# Binding a patch of glutamyl-tRNA synthetase with an antibody Fv

This site on a gammaproteobacterial glutamyl-tRNA synthetase poses a mixed chemical problem. Its helices and loops place greasy side chains among acids and bases, while glycines leave stretches of backbone exposed. A binder must cover the nonpolar surface and also replace the water it strips from polar groups.

Target: MARQPLEVVRDKLAAISDWTAENVHHAIQATADELEVGMGKVGMPLRVAVTGVGQSPALDVTVHAIGKSRSVDRINKALAFIAEREGQAS

Starting antibody: VH: QVQLQESGPGLVKPSETLSLTCTVSGYSISNGAYWGWIRQPPGKGLEWIGSIYNGERIYYNPSLKTRVTISVDTSKNQFSLKLSSVTAADTAVYYCARLPDLFNLPPNGDDDELDIWGQGTMVTVSS VL: QSALTQPPSASGSPGQSVTISCTGTSSDDVRINDASWYQQHPGKAPKLMIYEVSERLSGVPDRFSGSKSGNTASLTVSGLQAEDEADYYCSSTTRNDRFVFGGGTKLTVL

This is the structural model for those sequences.
């Protein structure tokens, strides 16, 4: 699970003023653009963070349906889990 | 197992509307993905016309946007193309396709559902 | 004309390697990191070979590989075989959520 994609996408999702599936879609794309990676490098960790699994309906629709607050909370929990494991492994 | 088939008239007169339908079997078009129309003039390259994403958002090639309409009929599991005011330049093989869904790429490359094309249908614009 | 530029042709002898390039243009809003490669034999629909620059679809031989450098994606076909003779298209999406195909490259196996 990649820490940087989750941090950037969390911040972009939180900044959305008009919460629509389309604006969620654009936030995910902007994350990939900023990090100069393909969409899958953002989409997979985000899907796991917000749903707990590697497969789901279309990610932008899923994140929209979960809602902004819950999505951000789940991303933060995933980031905390990653930070704990990185501290243990190092 | 997922199959796409184009249907519609193969001959259209100049200034009229080209109308094609894609019938999808083995997968519900309401279950996500990009469902697109692509054309290829004889001996030339591929041109994306437009797509519908998740049965909801429609994207068009800006060079065609004023003349193109894409629609979906979920009860028949079909999506359709209308291209108005056609000229000889619109003569092409027209494909419908399921295009890669970049938001749902599988993590381990089990991916034979990412890309499915119809066989294509030749549409000739002629008097 | 296309936001993705490919050479119109490429060639190699059996057993050799050939690389086909795909470059985003100067007005590009094309996401080169999402580049895909399609193979099209005469009279057939295109077939996706590689997505996200380097991810090979299952069933595609590992002699097909993808890479990128800067704003250019590349398809390399190693160990050329006669059946590799086909047209190859790169594609990607734009920042405005549109698909783009390159102009295509005719690969000839000598």
């Amino acid at each position: 699970m990649a820490r940087q994609p989750l941090e950037v996408v969390r911040d972009k999702l939180a900044a959305i003023s008009d919460w629509t599936a389309e604006n969620v879609h654009h936030a995910i794309q902007a994350t990939a653009d900023e990090l100069e990676v393909g969409m899958g490098k953002v989409g997979m960790p985000l899907r796991v963070a917000v749903t707990g699994v590697g497969q789901s309906p279309a990610l932008d629709v899923t994140v929209h349906a979960i809602g902004k607050s819950r999505s951000v909370d789940r991303i933060n929990k995933a980031l905390a889990f990653i930070a704990e494991r990185e501290g243990q492994a190092s | 197992q997922v199959q796409l088939q184009e249907s519609g008239p193969g001959l259209v007169k100049p200034s009229e509307t080209l109308s094609l339908t894609c019938t999808v079997s083995g997968y519900s078009i309401s279950n996500g993905a990009y469902w697109g129309w692509i054309r290829q003039p004889p001996g030339k390259g591929l041109e994306w016309i437009g797509s519908i994403y998740n049965g909801e958002r429609i994207y068009y090639n800006p060079s065609l946007k004023t003349r193109v309409t894409i629609s979906v009929d979920t009860s028949k599991n079909q999506f359709s193309l209308k291209l108005s005011s056609v000229t000889a330049a619109d003569t092409a093989v027209y494909y419908c396709a399921r295009l890669p869904d970049l938001f749902n790429l599988p993590p381990n490359g089990d991916d034979d559902e990412l890309d499915i094309w119809g066989q294509g249908t030749m549409v000739t614009v002629s008097s | 004309q296309s936001a993705l530029t490919q050479p119109p042709s490429a060639s190699g002898s059996p057993g050799q390697s050939v690389t086909i390039s795909c470059t985003g243009t100067s007005s590009d809003d094309v996401r080169i990191n999402d580049a895909s490669w399609y193979q099209q034999h005469p009279g057939k629909a295109p077939k996706l070979m590689i997505y996200e620059v380097s991810e090979r679809l299952s069933g595609v031989p590992d002699r097909f590989s993808g890479s990128k450098s800067g704003n250019t994606a590349s398809l390399t076909v190693s160990g050329l075989q006669a059946e590799d003779e086909a047209d190859y298209y790169c594609s990607s999406t734009t920042r405005n959520d549109r698909f783009v195909f390159g102009g295509g490259t005719k690969l000839t196996v000598l």

All structures and binding outcomes here come from computation, not from measurement. Numbering is sequential along each chain. Antibody residues are labelled heavy-chain or light-chain, and unlabelled residues are the target's. Each mutant is compared with the parent, the best design so far.

## Heavy-chain F103H and light-chain R31G

This mutant scores below the parent. In CDR-H3, heavy-chain F103 lies against H25, I28 and M39; histidine keeps only the latter two and loses a backbone hydrogen bond to R47. In CDR-L1, glycine removes the salt bridge to D33 and the packing on Q29. Either loss could account for the result.

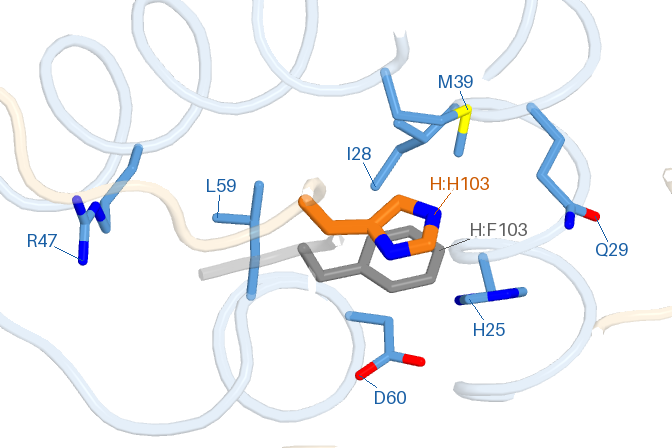
Heavy-chain F103H with target H25, I28, M39 and R47; in close-ups, old side chains are gray, new ones orange and target residues blue. The close-ups each come from a single predicted structure, whose polar contacts are dashed; a bond that most other predictions lack is treated as absent in the text.

## Light-chain R31T/D34M

The pair ranks far worse, with no reliable pose. Threonine cannot replace the arginine's salt bridge to D33, and a methionine side chain cannot replace the aspartate's hydrogen bond to the M39 backbone. CDR-L1 plausibly loses two anchors at once.

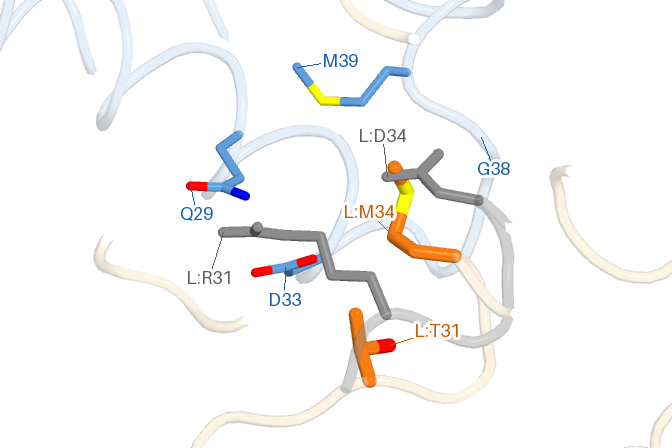
Light-chain R31T/D34M with target Q29, D33 and M39.

## Light-chain D34R/E52H

These mutations are predicted to destabilize the complex greatly, and the placement is again uncertain. The parent's two carboxylates hydrogen-bond to the backbone at M39 and G40. Exposed amides favor acceptors, so arginine and histidine are probably poor substitutes.

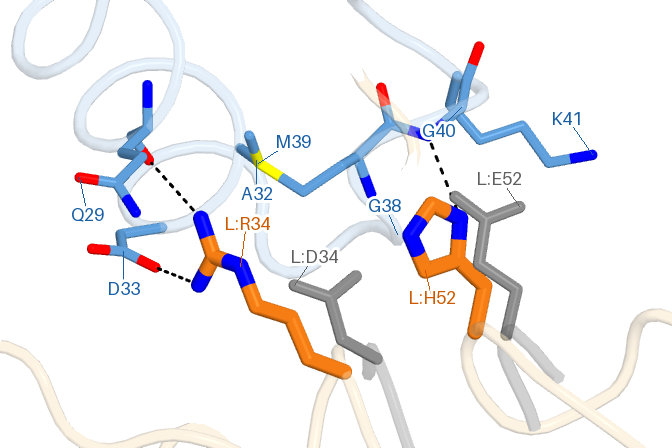
Light-chain D34R/E52H with target G38, M39 and G40.

## Heavy-chain L102F/N104S

This mutant scores above the parent and replaces it. Where leucine only grazes G40, the larger phenylalanine covers M39 and G40. Serine gives up the contact with A58, while heavy-chain F103 gains a backbone hydrogen bond to L59. Better packing may contribute, though neither mutation is tested alone.

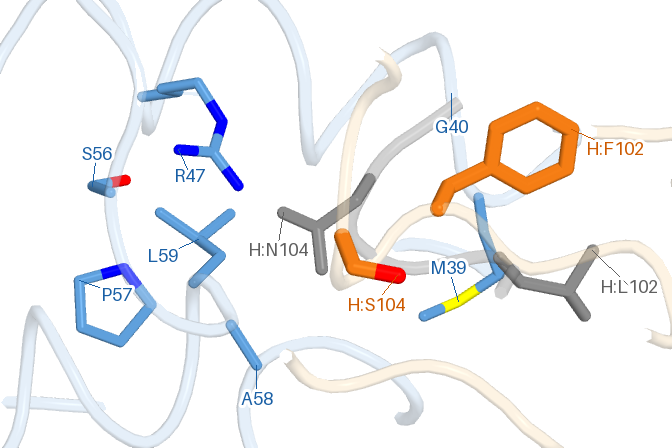
Heavy-chain L102F/N104S with target M39, G40, A58 and L59.

## Heavy-chain F103E/S104N

The pair is predicted to stabilize the complex and is carried forward. Glutamate still packs on I28 and M39, while hydrogen-bonding to H25 and the D60 backbone, despite the nearby D60 charge. The restored asparagine bonds to R47 and the L59 backbone, and heavy-chain F102 now pairs its backbone with G40. This network seems to outweigh the hydrogen bonds lost by heavy-chain Y34 and Y53.

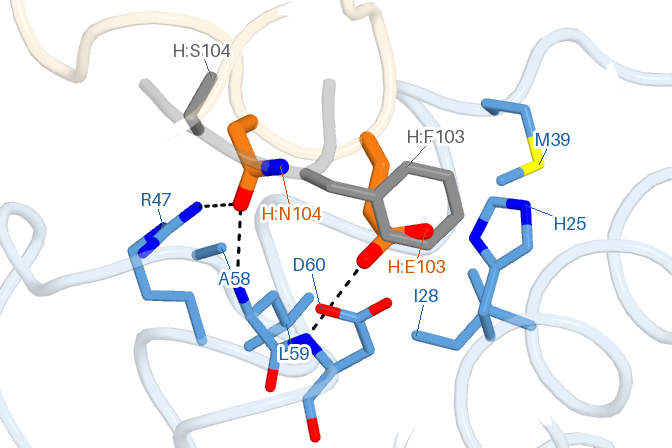
Heavy-chain F103E/S104N with target H25, R47, L59 and D60.

## Heavy-chain N104Q and light-chain E52D

The mutant ranks worse. Each mutation keeps a functional group but changes its reach. The longer glutamine bonds to the A58 and L59 backbone but loses R47. The shorter aspartate trades backbone bonds at M39 and G40 for a salt bridge to K41. Length appears to matter at one or both positions.

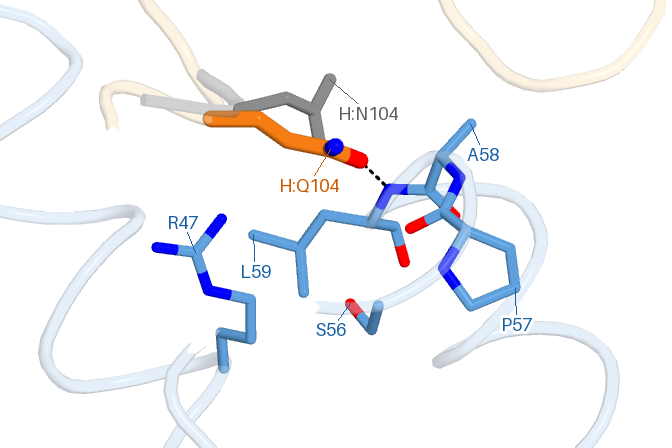
Heavy-chain N104Q with target R47, A58 and L59.

## Heavy-chain Y53L/F102Y/L105Q/P107Y

Together these score below the parent. Heavy-chain Y102 packs on M39 but lacks the backbone bond to G40. The new glutamine and the tyrosine replacing proline only brush the target, where their predecessors rest on G40 and G54. Heavy-chain position 53 had little contact to lose, so a looser CDR-H3 is the likelier cause.

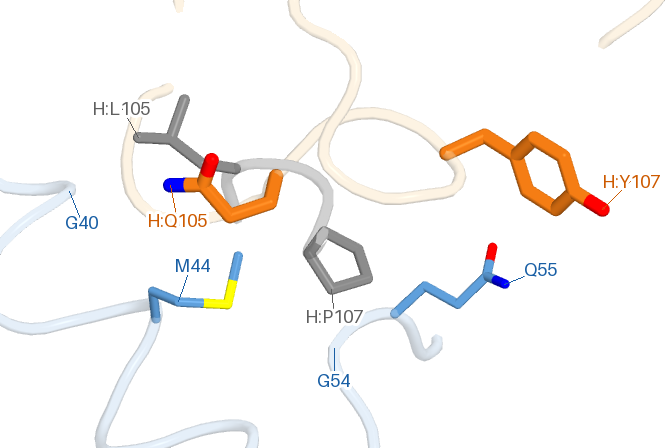
Heavy-chain L105Q/P107Y with target G40, M44, G54 and Q55, the old binder laid onto the new pose.

## Heavy-chain E103R and light-chain R95V

This combination ranks far worse. Arginine might seem a natural neighbor for D60, yet it forms no salt bridge. It keeps a bond to H25 but loses I28, L59 and the D60 backbone, and it may be repelled by R47. The valine replaces a CDR-L3 arginine with only marginal contacts, but its share cannot be separated.

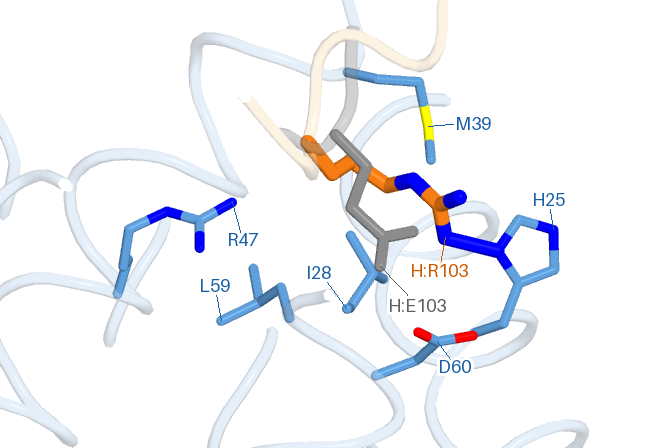
Heavy-chain E103R with target H25, I28, R47 and D60.

## Heavy-chain R57D and light-chain D97E

The prediction is a less stable complex. In CDR-H2, the arginine touches E22 and forms a salt bridge with D60, whereas aspartate engages neither acid. Light-chain E97 preserves the hydrogen bonds to H25 and Q29, which points to the charge reversal as the likelier cost.

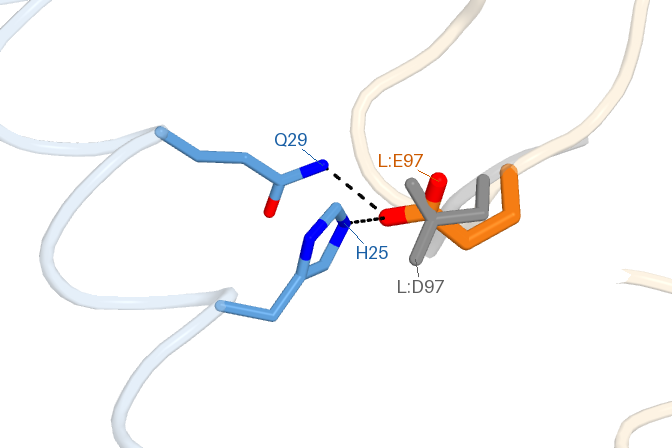
Light-chain D97E with target H25 and Q29.

## Heavy-chain Y34W/R57K/E103A and light-chain D97L

The mutant scores below the parent. Alanine is too short to fill the glutamate's place and forms none of its hydrogen bonds. Leucine packs on E22, H25 and H26 but cannot bond to H25 or Q29. Lysine pairs with E22 instead of D60, and tryptophan finds no lasting contact. The added packing apparently fails to repay the polar losses.

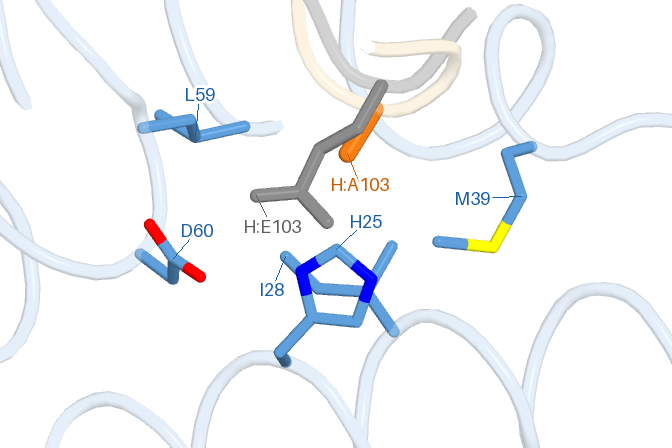
Heavy-chain E103A with target H25, I28, M39 and D60.

## Light-chain N33P/D34N

This pair ranks worse. Proline retains the packing on E36 and V37, and asparagine retains the bond to the M39 backbone, though it no longer packs there. Such small changes explain little; a stiffer loop or the missing charge may be responsible.

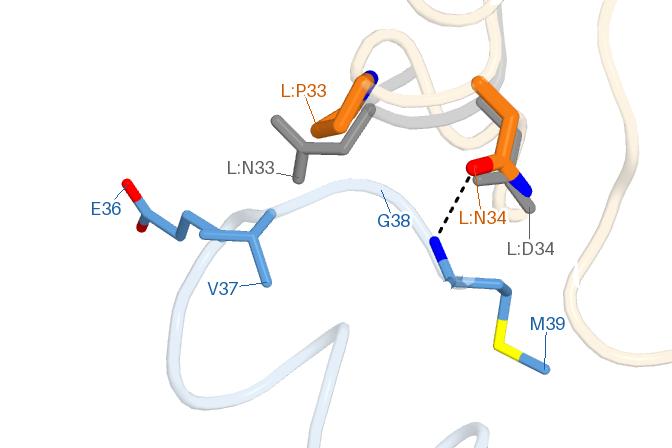
Light-chain N33P/D34N with target E36, V37 and M39.

## Heavy-chain Y34I/Y53F

The mutant scores level with the parent, which is retained. The two tyrosines only skim H25, A58 and D60, and their replacements make no persistent contact. Neither hydroxyl seems to matter in this parent.

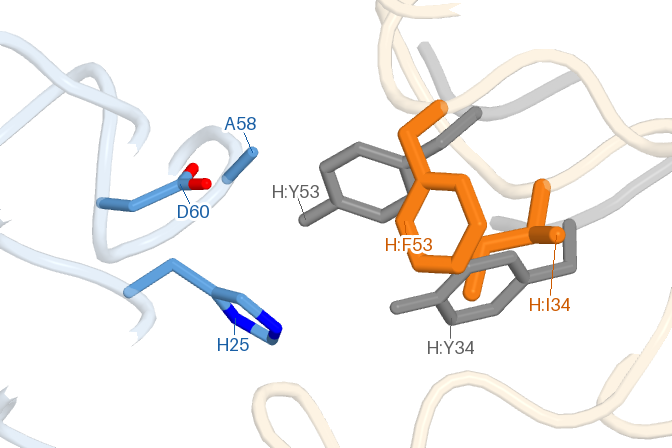
Heavy-chain Y34I/Y53F with target H25, A58 and D60.

## Heavy-chain L105W/P107Q and light-chain R31Q/D34S

These mutations are predicted to destabilize the complex severely. Light-chain Q31 loses the D33 salt bridge, and light-chain S34 loses the M39 backbone bond. On the heavy chain, tryptophan stays on G40 while glutamine meets M44 in place of G54. The pose shifts and heavy-chain E103 leaves I28 and M39, so the damage extends beyond the mutated positions.

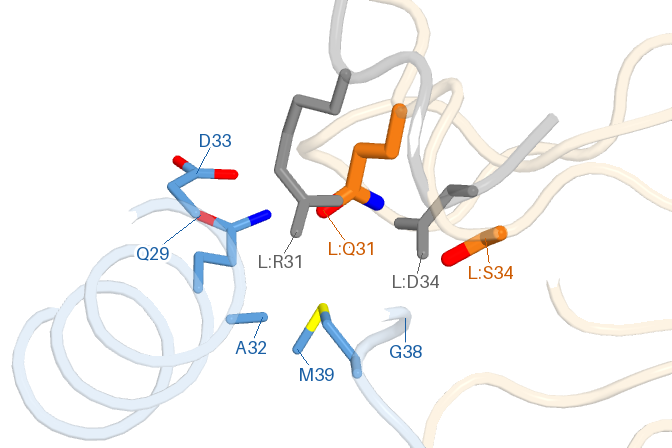
Light-chain R31Q/D34S with target Q29, D33 and M39.

## Light-chain E55L/R95F

The pair scores far below the parent. The glutamate is only loosely near K41 and the arginine near H26 and Q29; neither replacement holds a contact, and light-chain R31 slips off M39. These modest losses do not explain so large a drop, which may reflect altered electrostatics or loop support.

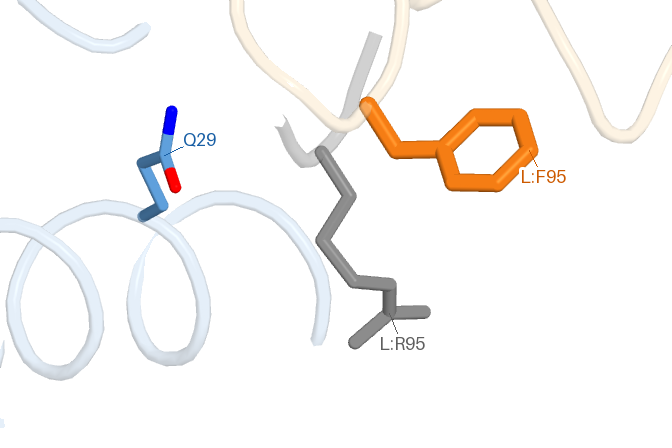
Light-chain R95F with target Q29.

## Heavy-chain N31G/Y53H/D115N and light-chain N33S

This mutant ranks better and becomes the parent. Serine keeps the packing on V37 and adds a hydrogen bond to the E36 backbone. None of the three new heavy-chain residues steadily touches the target. The serine offers the most visible explanation, but indirect effects on loop shape or charge could matter as much.

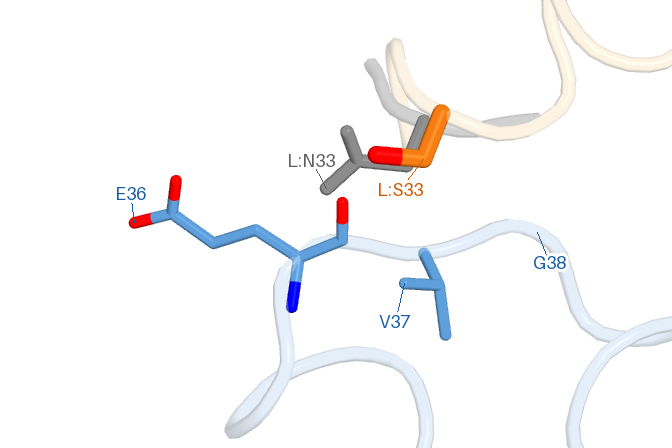
Light-chain N33S with target E36 and V37.

## Heavy-chain E103F and light-chain D97G

The result lies far below the parent. Phenylalanine packs on H25, I28, M39 and L59, but the glutamate's hydrogen bonds vanish, as do the neighboring CDR-H3 bonds to G40 and L59. Glycine removes further bonds to H25 and Q29. H25 thus loses both acidic partners, which nonpolar contact seems unable to replace.

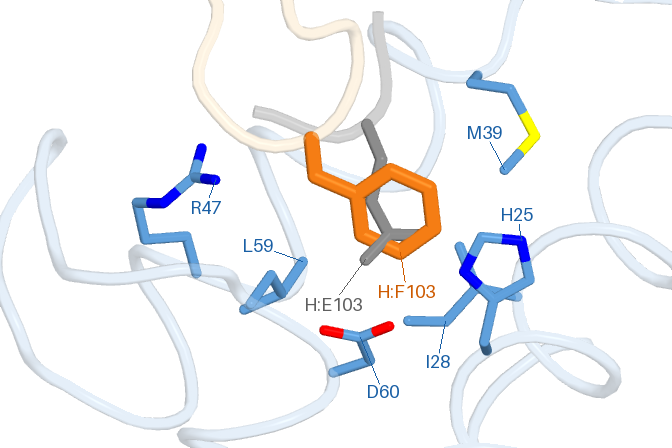
Heavy-chain E103F with target H25, I28, M39 and L59.

## Heavy-chain F102Y and light-chain D97S

This mutant ranks far worse. Tyrosine keeps the backbone bond to G40 and packs on M39. Serine still bonds to H25, but loses its packing there and the bond to Q29. The missing carboxylate or an ill-placed tyrosine hydroxyl could be costly, though the contacts hardly explain the size of the drop.

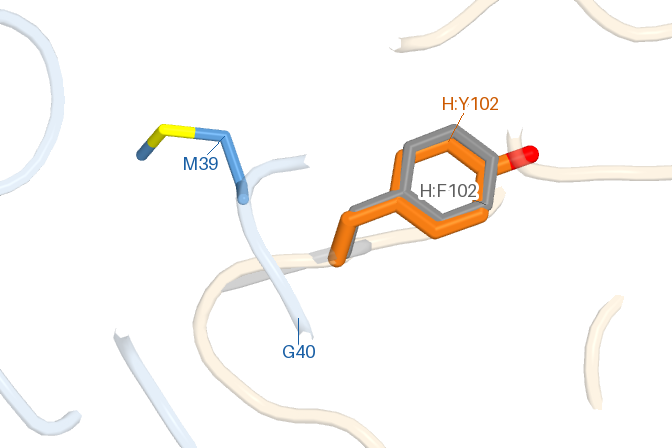
Heavy-chain F102Y with target M39 and G40.

## Heavy-chain R57S/F102A and light-chain S33Y/R95L

The set is predicted to destabilize the complex strongly and yields no trustworthy pose. In the parent, these positions engage D60, G40, the E36–V37 loop and Q29, respectively. Tyrosine may crowd the loop that serine fits, but no single mutation can be blamed.

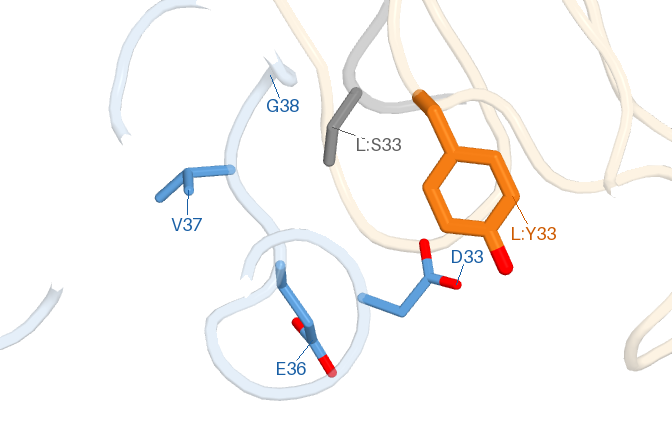
Light-chain S33Y with target E36, V37 and G38, the mutant laid onto the parent's pose.

## What the site asks of a binder

The best design carries heavy-chain N31G/Y53H/L102F/F103E/D115N and light-chain N33S. It ranks far better than the start, and its modelled interface is moderately confident.

Final antibody: VH: QVQLQESGPGLVKPSETLSLTCTVSGYSISGGAYWGWIRQPPGKGLEWIGSIHNGERIYYNPSLKTRVTISVDTSKNQFSLKLSSVTAADTAVYYCARLPDFENLPPNGDDDELNIWGQGTMVTVSS VL: QSALTQPPSASGSPGQSVTISCTGTSSDDVRISDASWYQQHPGKAPKLMIYEVSERLSGVPDRFSGSKSGNTASLTVSGLQAEDEADYYCSSTTRNDRFVFGGGTKLTVL

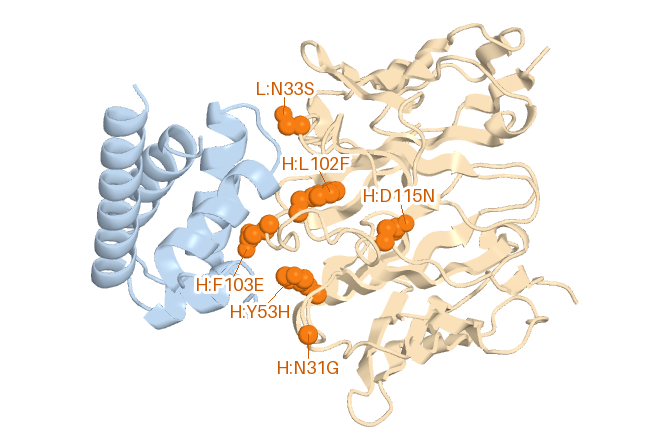
The final complex, with the target pale blue, the binder pale orange and side chains that differ from the start shown as orange spheres.

The predictions favor a CDR-H3 that combines packing with well-placed polar groups. Heavy-chain F102 and L105 sit at G40. Heavy-chain E103 lies across I28, M39 and L59 while bonding to H25 and the D60 backbone, and heavy-chain N104 links R47 to the L59 backbone.

Around this core, they favor acceptors for the exposed backbone of M39 and G40, supplied by light-chain D34 and E52, and a small polar residue at light-chain 33. Light-chain 97 does best as an acid facing H25 and Q29. Arginines at heavy-chain 57 and light-chain 31 pair with D60 and D33, and light-chain E55 and R95 are worth keeping near K41 and Q29.

The predictions disfavor reversing these charges, swapping hydrogen-bonding groups for hydrophobic bulk, and assuming that a similar side chain of different length will serve. Heavy-chain 34 and 53 appear more tolerant. Because the mutations come in groups, each preference for a single position remains an inference.